# Binder substitutions at the surface of a DUF177 protein

A phenylalanine sits among leucines, an alanine and glutamates on a helix of the target, a DUF177 domain-containing protein from Acholeplasmataceae.

Target sequence: MKIETKLLESKTLIDNPIDLNYLINDAADIISLNDVNVKGTIYRKYDEVTFNLTVTLDVVQKCTYTLKPVTYPLTFDTEILFSNDLETYDYVPTDIIDLDEVIFAEILLHKEVNVYHESANPSDFQDPKETHPAFKSLKEKYKD

The starting design, a 67-residue minibinder: MSSSEFLEIFRFIRREIRRFIFRYIRRIRKDSGGFFGDDSSFEEYQVLRFLIKLLRFLDKVEEALSQ

A model of the two together, with the target as the first chain:
């Protein structure tokens, strides 16, 4: 979603679905971003633009240990400022704002760093002290 | 220093890290031909994960200072 700054009114309401899956990199732990919706207000004063947004989505993310998909809901509020004010700005002013890139970066900042699939949770592999793999077997021998 | 002054410092640091992250993502996109490449992007994403953990720590500190 691209926004031309000079076409913005002083206050614009948005409530839109967006598709951010084209921004996903294979090296990232995100598999997909489902049902991304952006709701809120865009304020413009001259060349300064402020976004007050609520973002909702379902994140499909690789389990840290098994790489299996884990789906979870994510909701967050954010305030984003395009300004020449060096003390407060998030971005410098631009003629065109690529809101997709802005929201994708916000999602990266708010998503879970690590997620765990249920098959990994009873998993003796994630906690070597509690598993029957080599670590668990050694603990049992040692106790004898 | 008052809790409101600490909050402004943490917000500033958070914004600087966010600004860096945005430039970093844009750079990775350009270097990898639009996110299709796996050229050294693993190391770049590890740096990004670290910066995100740092921001979350700063968010927790900001929340505590707001109490």
């Amino acid at each position: 979603m691209k926004i031309e700054t000079k076409l913005l009114e002083s206050k614009t309401l948005i409530d839109n679905p967006i598709d951010l899956n084209y921004l996903i990199n294979d090296a990232a732990d995100i598999i997909s971003l489902n049902d991304v919706n952006v709701k809120g207000t865009i304020y413009r004063k001259y060349d300064e633009v402020t976004f007050n947004l609520t973002v909702t989505l379902d994140v499909v993310q690789k389990c840290t240990y098994t790489l299996k998909p884990v789906t979870y809901p994510l909701t967050f509020d954010t305030e984003i400022l395009f300004s020449n004010d060096l003390e407060t700005y998030d971005y410098v002013p631009t003629d065109i704002i690529d809101l997709d890139e802005v929201i994708f970066a916000e999602i990266l900042l708010h998503k879970e760093v690590n997620v765990y699939h249920e098959s990994a949770n009873p998993s003796d592999f994630q906690d070597p002290k509690e598993t029957h793999p080599a670590f668990k077997s050694l603990k049992e021998k040692y106790k004898d | 220093m008052s809790s409101s002054e600490f909050l402004e410092i943490f917000r500033f640091i958070r914004r600087e890290i966010r600004r860096f992250i945005f430039r970093y993502i844009r750079r990775i996109r350009k270097d990898s031909g639009g996110f299709f490449g796996d050229d050294s992007s693993f190391e770049e994403y590890q740096v990004l994960r670290f910066l995100i953990k740092l921001l979350r720590f700063l968010d927790k500190v900001e929340e505590a200072l707001s109490q």

That phenylalanine is target Phe104, and the site around it also includes loops bearing aspartates and tyrosines. The binder has two helices joined by a loop. Every substitution below is in the binder, and each mutant is built from the running best and compared with it. All structures and effects on binding are computed from predicted complexes, not measured.

## Ile28→His/Leu54→Tyr

Ile28→His/Leu54→Tyr gives a large predicted gain and becomes the running best. The starting design cannot be placed reliably on the target, whereas this mutant can. Yet His28, in the first helix, only grazes target Asn25, and Tyr54, in the second, has no lasting partner. The contacts do not explain the gain.

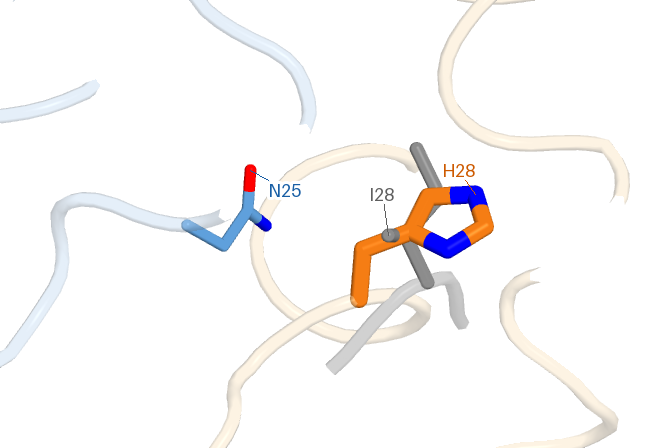
Ile28→His beside target Asn25, with the old side chain gray, the new one orange and target residues blue. Only one of the repeated predictions is pictured each time, with dashes for its possible hydrogen bonds; the text follows the consensus of the predictions, so the two can differ.

## Arg19→Leu/Ile21→Val

Arg19→Leu/Ile21→Val is predicted to be neutral and is not kept. In the first helix, Arg19 hydrogen-bonds to the backbone of target Tyr89 and Asp90, while Leu19 rests against target Tyr91 instead. The shorter Val21 keeps target Ala105 and Leu108 but loses Leu109, which binder Arg18 picks up. New packing may offset the lost hydrogen bonds.

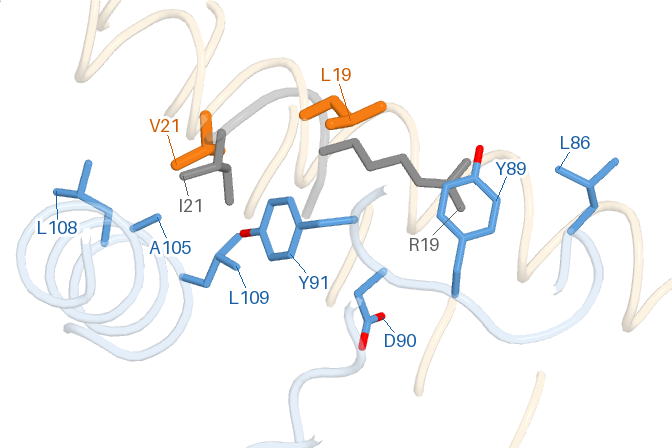
Arg19→Leu/Ile21→Val with target Tyr89, Asp90, Tyr91, Ala105, Leu108 and Leu109.

## His28→Tyr/Lys30→Gln/Arg49→Ser

His28→Tyr/Lys30→Gln/Arg49→Ser is predicted to be strongly damaging. Tyr28 lies against target Ile24 and Asn25, and loop position 30 gives up only faint contacts. In the second helix, however, Arg49 hydrogen-bonds to target Asn114 and the Val113 backbone, which serine is too short to engage. That is a plausible cause, though it is not isolated.

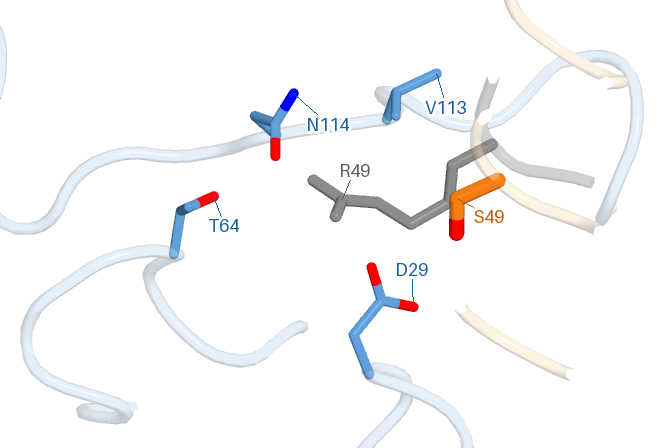
Arg49→Ser with target Asp29, Thr64, Val113 and Asn114.

## Arg26→Leu/Lys53→His

Arg26→Leu/Lys53→His is predicted to be beneficial, and both substitutions carry forward. Position 26, in the first helix, trades a salt bridge with target Glu101 for packing against target Tyr91 and Ala105, and the binder shifts. His53, in the second helix, meets target Val113 as lysine does. Covering nonpolar surface may be worth more than the salt bridge, but either substitution could contribute.

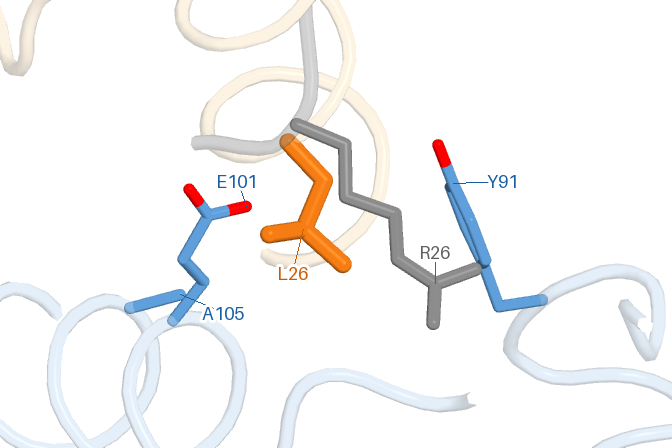
Arg26→Leu with target Tyr91, Glu101 and Ala105, the old binder superimposed on the new pose.

## Leu26→Met/Leu55→Asp

Leu26→Met/Leu55→Asp brings a large predicted loss, leaving no reliable binding arrangement. Methionine is still nonpolar, but is more flexible than the leucine lying against target Tyr91 and Ala105. Leu55 only brushes target Leu109, so aspartate might do harm by placing charge near that leucine or by disturbing the binder's own fold.

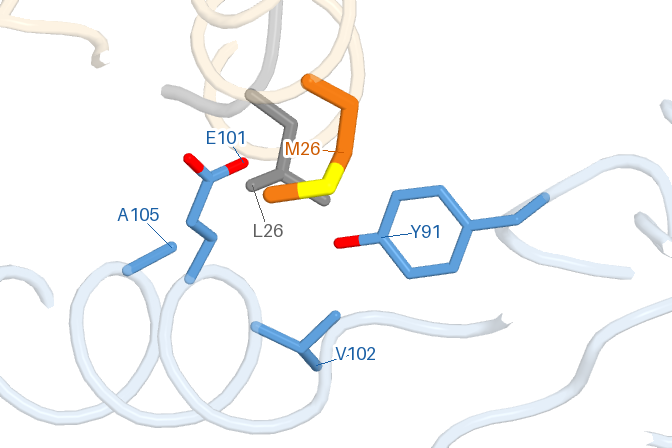
Leu26→Met with target Tyr91, Glu101, Val102 and Ala105.

## Arg23→Ala/Phe35→Ser/Asp38→Ile

Arg23→Ala/Phe35→Ser/Asp38→Ile is predicted to be highly deleterious. Phe35, in the binder's loop, nestles among target Leu23, Ala27, Glu101, Phe104 and Leu108, while first-helix Arg23 hydrogen-bonds to the backbone of target Tyr89 and Asp90. Neither small replacement holds a contact, and the binder moves. Position 38 has no steady partner before or after, making the other two likelier causes.

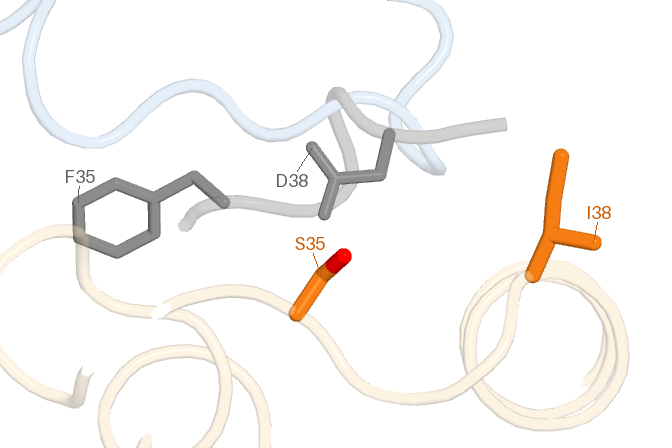
Phe35→Ser/Asp38→Ile, the old binder superimposed on the new pose, with no target residue near enough to draw.

## Arg23→His/Phe35→Lys

For Arg23→His/Phe35→Lys, the result is a large predicted loss. His23 does not reproduce arginine's backbone hydrogen bonds, Lys35 leaves the nonpolar patch around target Phe104, and the binder is repositioned. A charged lysine is a poor stand-in for an aromatic ring on such a surface. With binder Asp38 untouched, changing these two positions is enough to do harm.

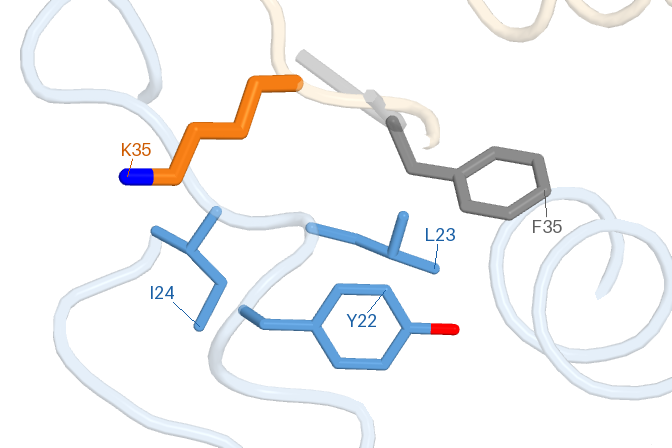
Phe35→Lys with target Tyr22, Leu23 and Ile24, the old binder superimposed on the new pose.

## Leu26→Gly/Arg29→Tyr

Leu26→Gly/Arg29→Tyr is predicted to be severely damaging, and the binder's placement becomes uncertain. Glycine removes the side chain that meets target Tyr91 and Ala105, and tends to destabilize helices. Tyrosine lacks the charge with which loop residue Arg29 pairs with target Asp26 and Glu101. Either change could be responsible.

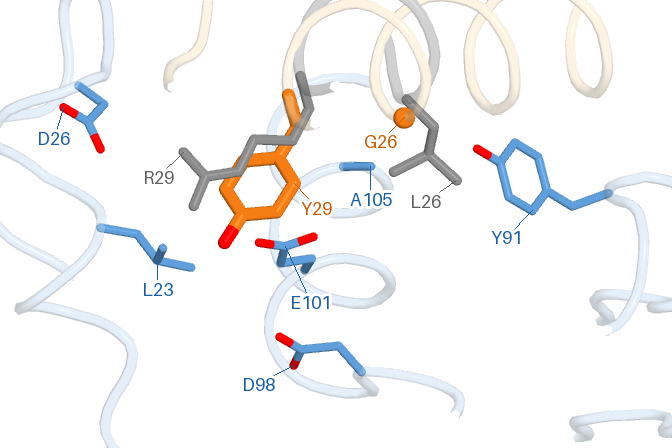
Leu26→Gly/Arg29→Tyr overlaid on the earlier pose, with target Asp26, Tyr91, Glu101 and Ala105.

## Arg29→Trp/His53→Met

Arg29→Trp/His53→Met produces a large predicted loss. In a shifted pose, Trp29 lies against target Asn25 and Phe104 and hydrogen-bonds to the target Leu23 backbone, but arginine's salt bridges are gone. Met53 retains the contact with target Val113. This suggests that aromatic bulk cannot replace positive charge at position 29.

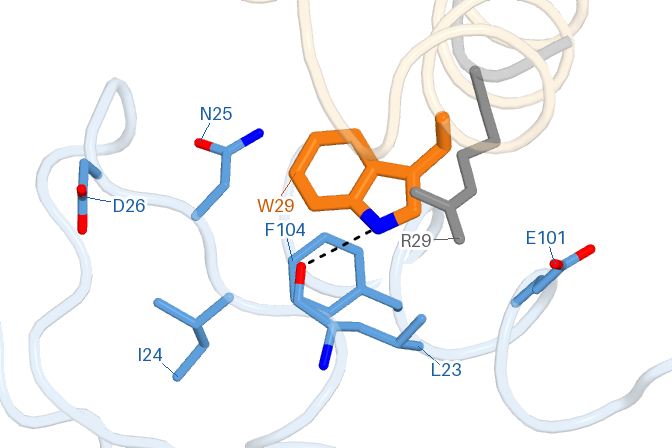
Arg29→Trp with target Leu23, Asn25, Asp26, Glu101 and Phe104.

## Arg18→Asn/Arg29→Asn

Arg18→Asn/Arg29→Asn is predicted to be strongly deleterious, with no dependable complex emerging. In the running best, first-helix Arg18 forms a salt bridge with target Glu106, hydrogen-bonds to target Thr78 and lies along target Leu109. Asparagine is short and neutral, so the pair probably removes charge pairing with both glutamates on the target helix.

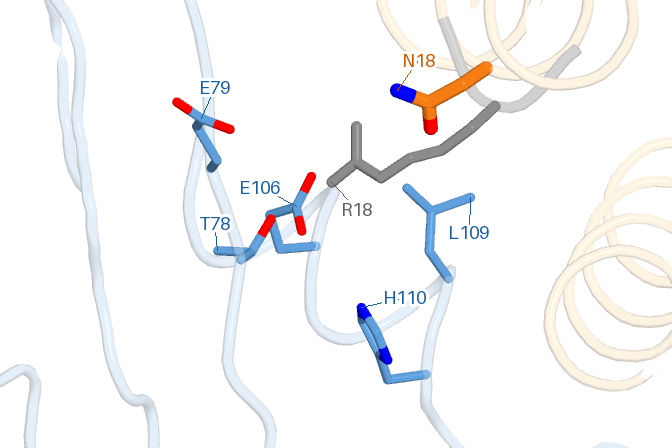
Arg18→Asn with target Thr78, Glu106 and Leu109.

## Ile25→Ser/Gly37→Ala/Arg56→Tyr

With Ile25→Ser/Gly37→Ala/Arg56→Tyr comes a large predicted loss and no settled placement. First-helix Ile25 covers target Ala105 and Leu108, a job ill suited to small, polar serine. Second-helix Arg56 donates hydrogen bonds to the backbone of target Leu109, Hi​s110 and Lys111, a spread that tyrosine's hydroxyl cannot match. Loop residue Gly37 has a backbone hydrogen bond with target Asp26. The three effects cannot be separated here.

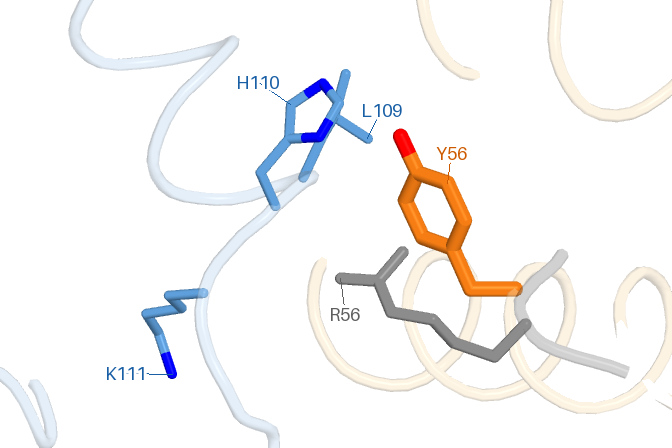
Arg56→Tyr with target Leu109, His110 and Lys111.

## Arg23→Ala/Leu26→Gln/Gly34→Ser

Arg23→Ala/Leu26→Gln/Gly34→Ser is predicted to be very damaging. Ala23 loses arginine's hold on target Tyr89 and Asp90, and Ser34 loses a glancing loop contact with target Asp26. As the binder shifts, Gln26 hydrogen-bonds to target Glu101 in place of leucine's nonpolar packing. That new bond apparently cannot make up for what is removed.

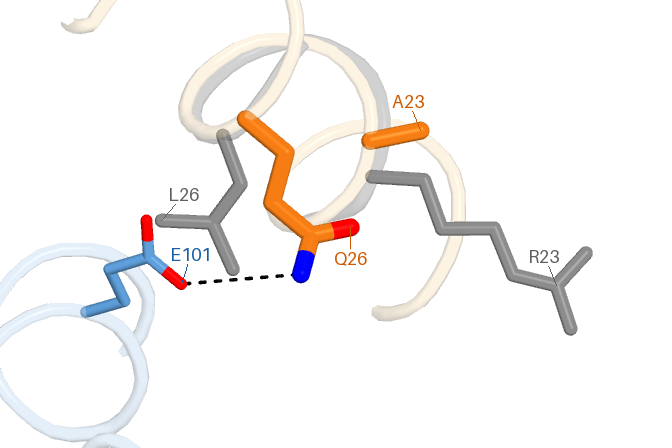
Arg23→Ala/Leu26→Gln with target Glu101, the old binder superimposed on the new pose.

## Arg18→Lys/Leu26→Ala

Arg18→Lys/Leu26→Ala leads to a large predicted loss. In an altered pose, Lys18 keeps target Glu106 and Leu109, loses target Thr78 and adds a salt bridge to target Asp90. Ala26 has no stable contact. Because lysine preserves much of arginine's role, the missing leucine is the likelier explanation.

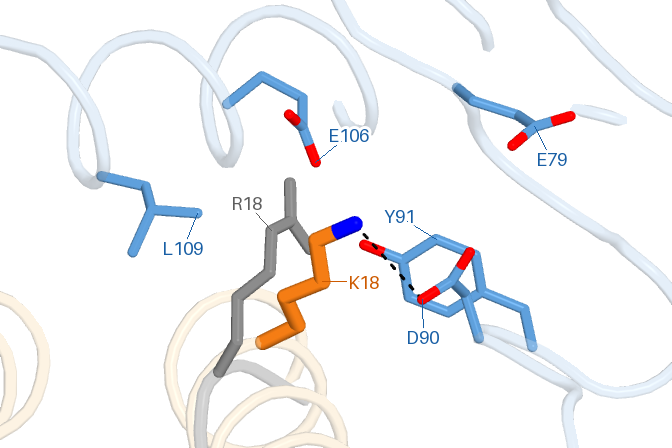
Arg18→Lys with target Asp90, Glu106 and Leu109, the old binder superimposed on the new pose.

## Arg23→Ile/Leu26→Phe/Phe35→Leu

Arg23→Ile/Leu26→Phe/Phe35→Leu is predicted to be severely deleterious, and the mutant cannot be placed with confidence. Isoleucine cannot supply arginine's hydrogen bonds, Phe26 may crowd target Tyr91 and Ala105, and Leu35 may underfill the patch by target Phe104. Nonpolar character alone seems insufficient.

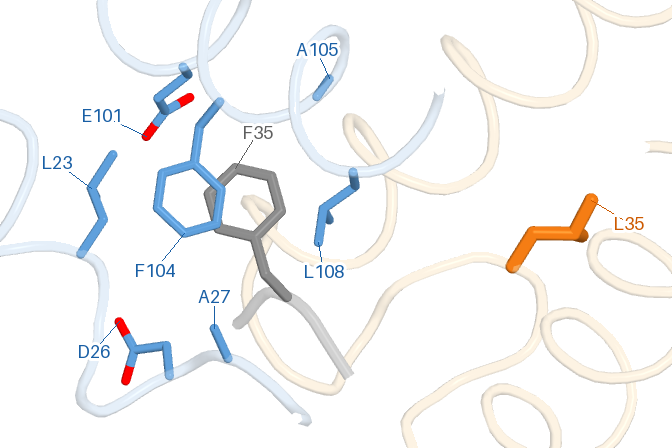
Phe35→Leu overlaid on the earlier pose, with target Leu23, Ala27, Phe104 and Leu108.

## Leu26→Phe/Phe35→Tyr/Phe36→Arg

Leu26→Phe/Phe35→Tyr/Phe36→Arg yields a large predicted loss, without a trustworthy pose. In the running best, loop residues Phe35 and Phe36 both touch target Leu108. Bringing a hydroxyl and a charge to this greasy surface may be costly, as may the extra bulk at binder position 26.

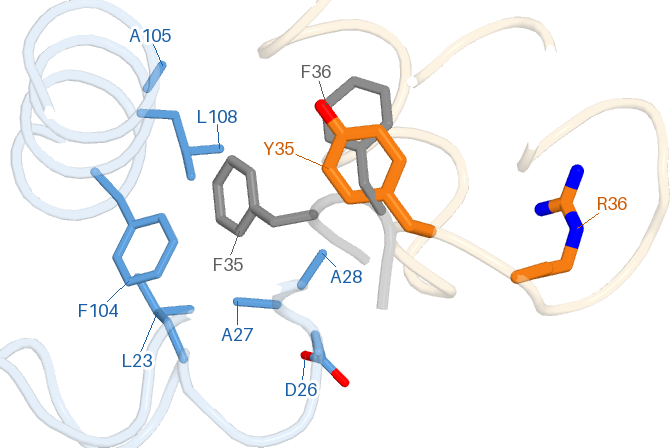
Phe35→Tyr/Phe36→Arg overlaid on the earlier pose, with target Leu23, Ala27, Phe104 and Leu108.

## Ile25→Gln/Phe35→Tyr

Ile25→Gln/Phe35→Tyr is predicted to be highly damaging, leaving the binding geometry unresolved. Both original side chains cover the nonpolar face of the target helix, including Leu108. Both replacements carry polar groups, which may have to shed water there without finding a hydrogen-bond partner.

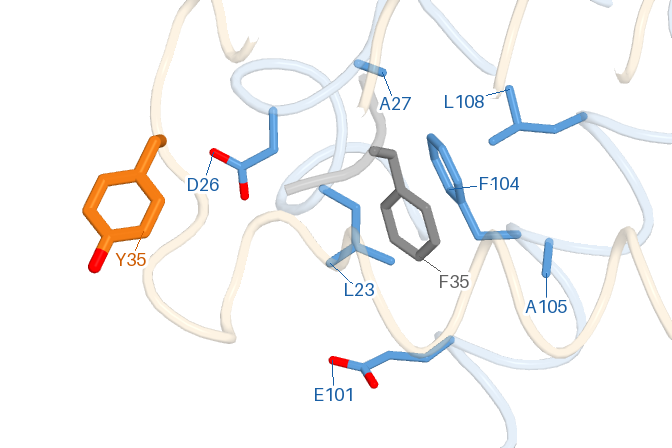
Phe35→Tyr overlaid on the earlier pose, with target Leu23, Glu101, Phe104 and Leu108.

## Phe36→Tyr/Leu55→Lys

From Phe36→Tyr/Leu55→Lys comes a large predicted loss. The binder moves, and Tyr36 loses phenylalanine's contact with target Leu108. Lys55 engages target Leu109 more fully than leucine does, but brings a charge with it. Greater polarity at either position may unsettle the interface or the binder's own packing.

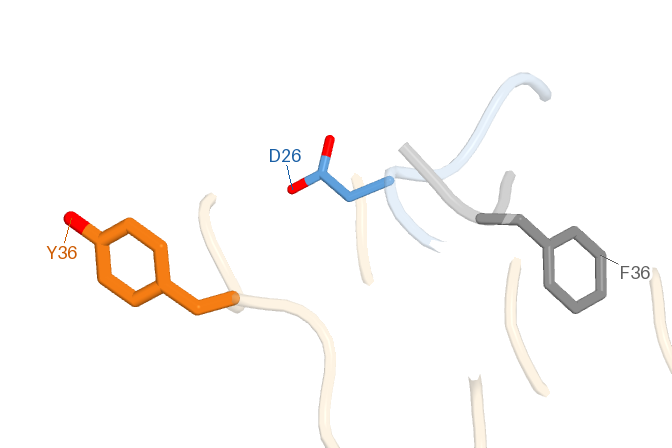
Phe36→Tyr with target Asp26, the old binder superimposed on the new pose.

## Arg15→Gln/Gly37→Ala/His53→Ile

Arg15→Gln/Gly37→Ala/His53→Ile is predicted to be advantageous and becomes the running best. First-helix Gln15 gives up a salt bridge with target Asp90, and Ala37 exchanges a backbone hydrogen bond with target Asp26 for a light touch on target Asn25. Ile53 stays against target Val113, a natural nonpolar match.

Elsewhere, binder Phe22 gains target Leu109 and binder Arg29 gains target Leu23. Better packing may outweigh the lost polar contacts, though no single substitution can be credited. Ala37 is acceptable here, which points toward Ile25→Ser or Arg56→Tyr in the earlier loss that included it.

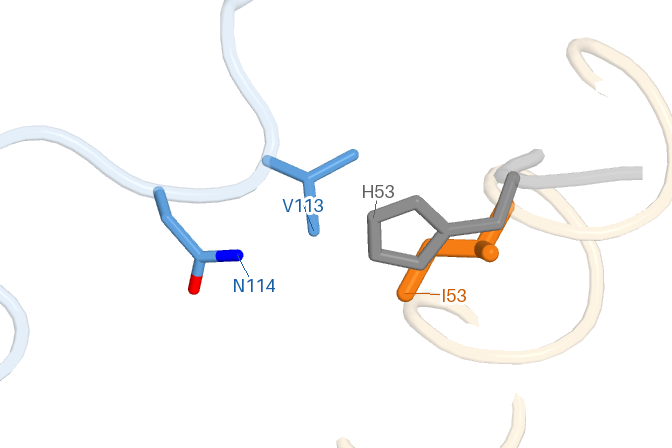
His53→Ile with target Val113 and Asn114.

## The resulting design

The overall best carries Arg15→Gln/Arg26→Leu/Ile28→His/Gly37→Ala/Lys53→Ile/Leu54→Tyr. It shows a large predicted gain over the start and has a confidently modelled interface.

Final sequence: MSSSEFLEIFRFIRQEIRRFIFRYILRHRKDSGGFFADDSSFEEYQVLRFLIIYLRFLDKVEEALSQ

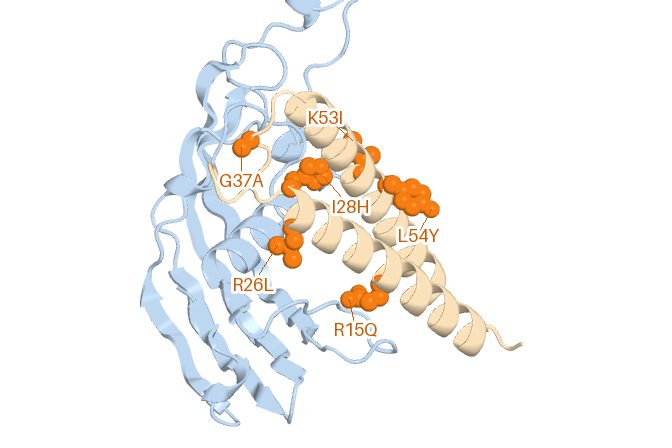
The final complex, with the target pale blue, the binder pale orange and side chains that differ from the start as orange spheres.

## What this target wants from a binder

The predictions favor a nonpolar center over target Phe104, Ala105, Leu108 and Leu109. Binder Ile21, Phe22, Ile25, Leu48 and Ile52 supply it from the helices, and Phe35 reaches from the loop to target Leu23 and Phe104. Binder Ile52 and Ile53 extend the packing to target Val113. Leucine appears preferred at binder position 26, although it is not among the final design's steady contacts.

Around that center, the predictions favor long, positively charged hydrogen-bond donors. Binder Arg18, Arg19 and Arg29 pair with target Glu106, Asp90 and Glu101, respectively. Binder Arg23 and Arg56 hold the target backbone, Arg49 reaches target Asn114, and binder Tyr45 hydrogen-bonds to target Asp29 and Lys111. Not every arginine is needed: Arg15 is replaced in a predicted gain, and Arg19 in a neutral mutant.

Every mutant combines substitutions, so the warnings for single positions are inferences. The predictions argue against replacing binder Phe35 or Leu26, adding polarity at positions 25, 36 or 55, and removing the arginines at 18, 23, 29, 49 or 56.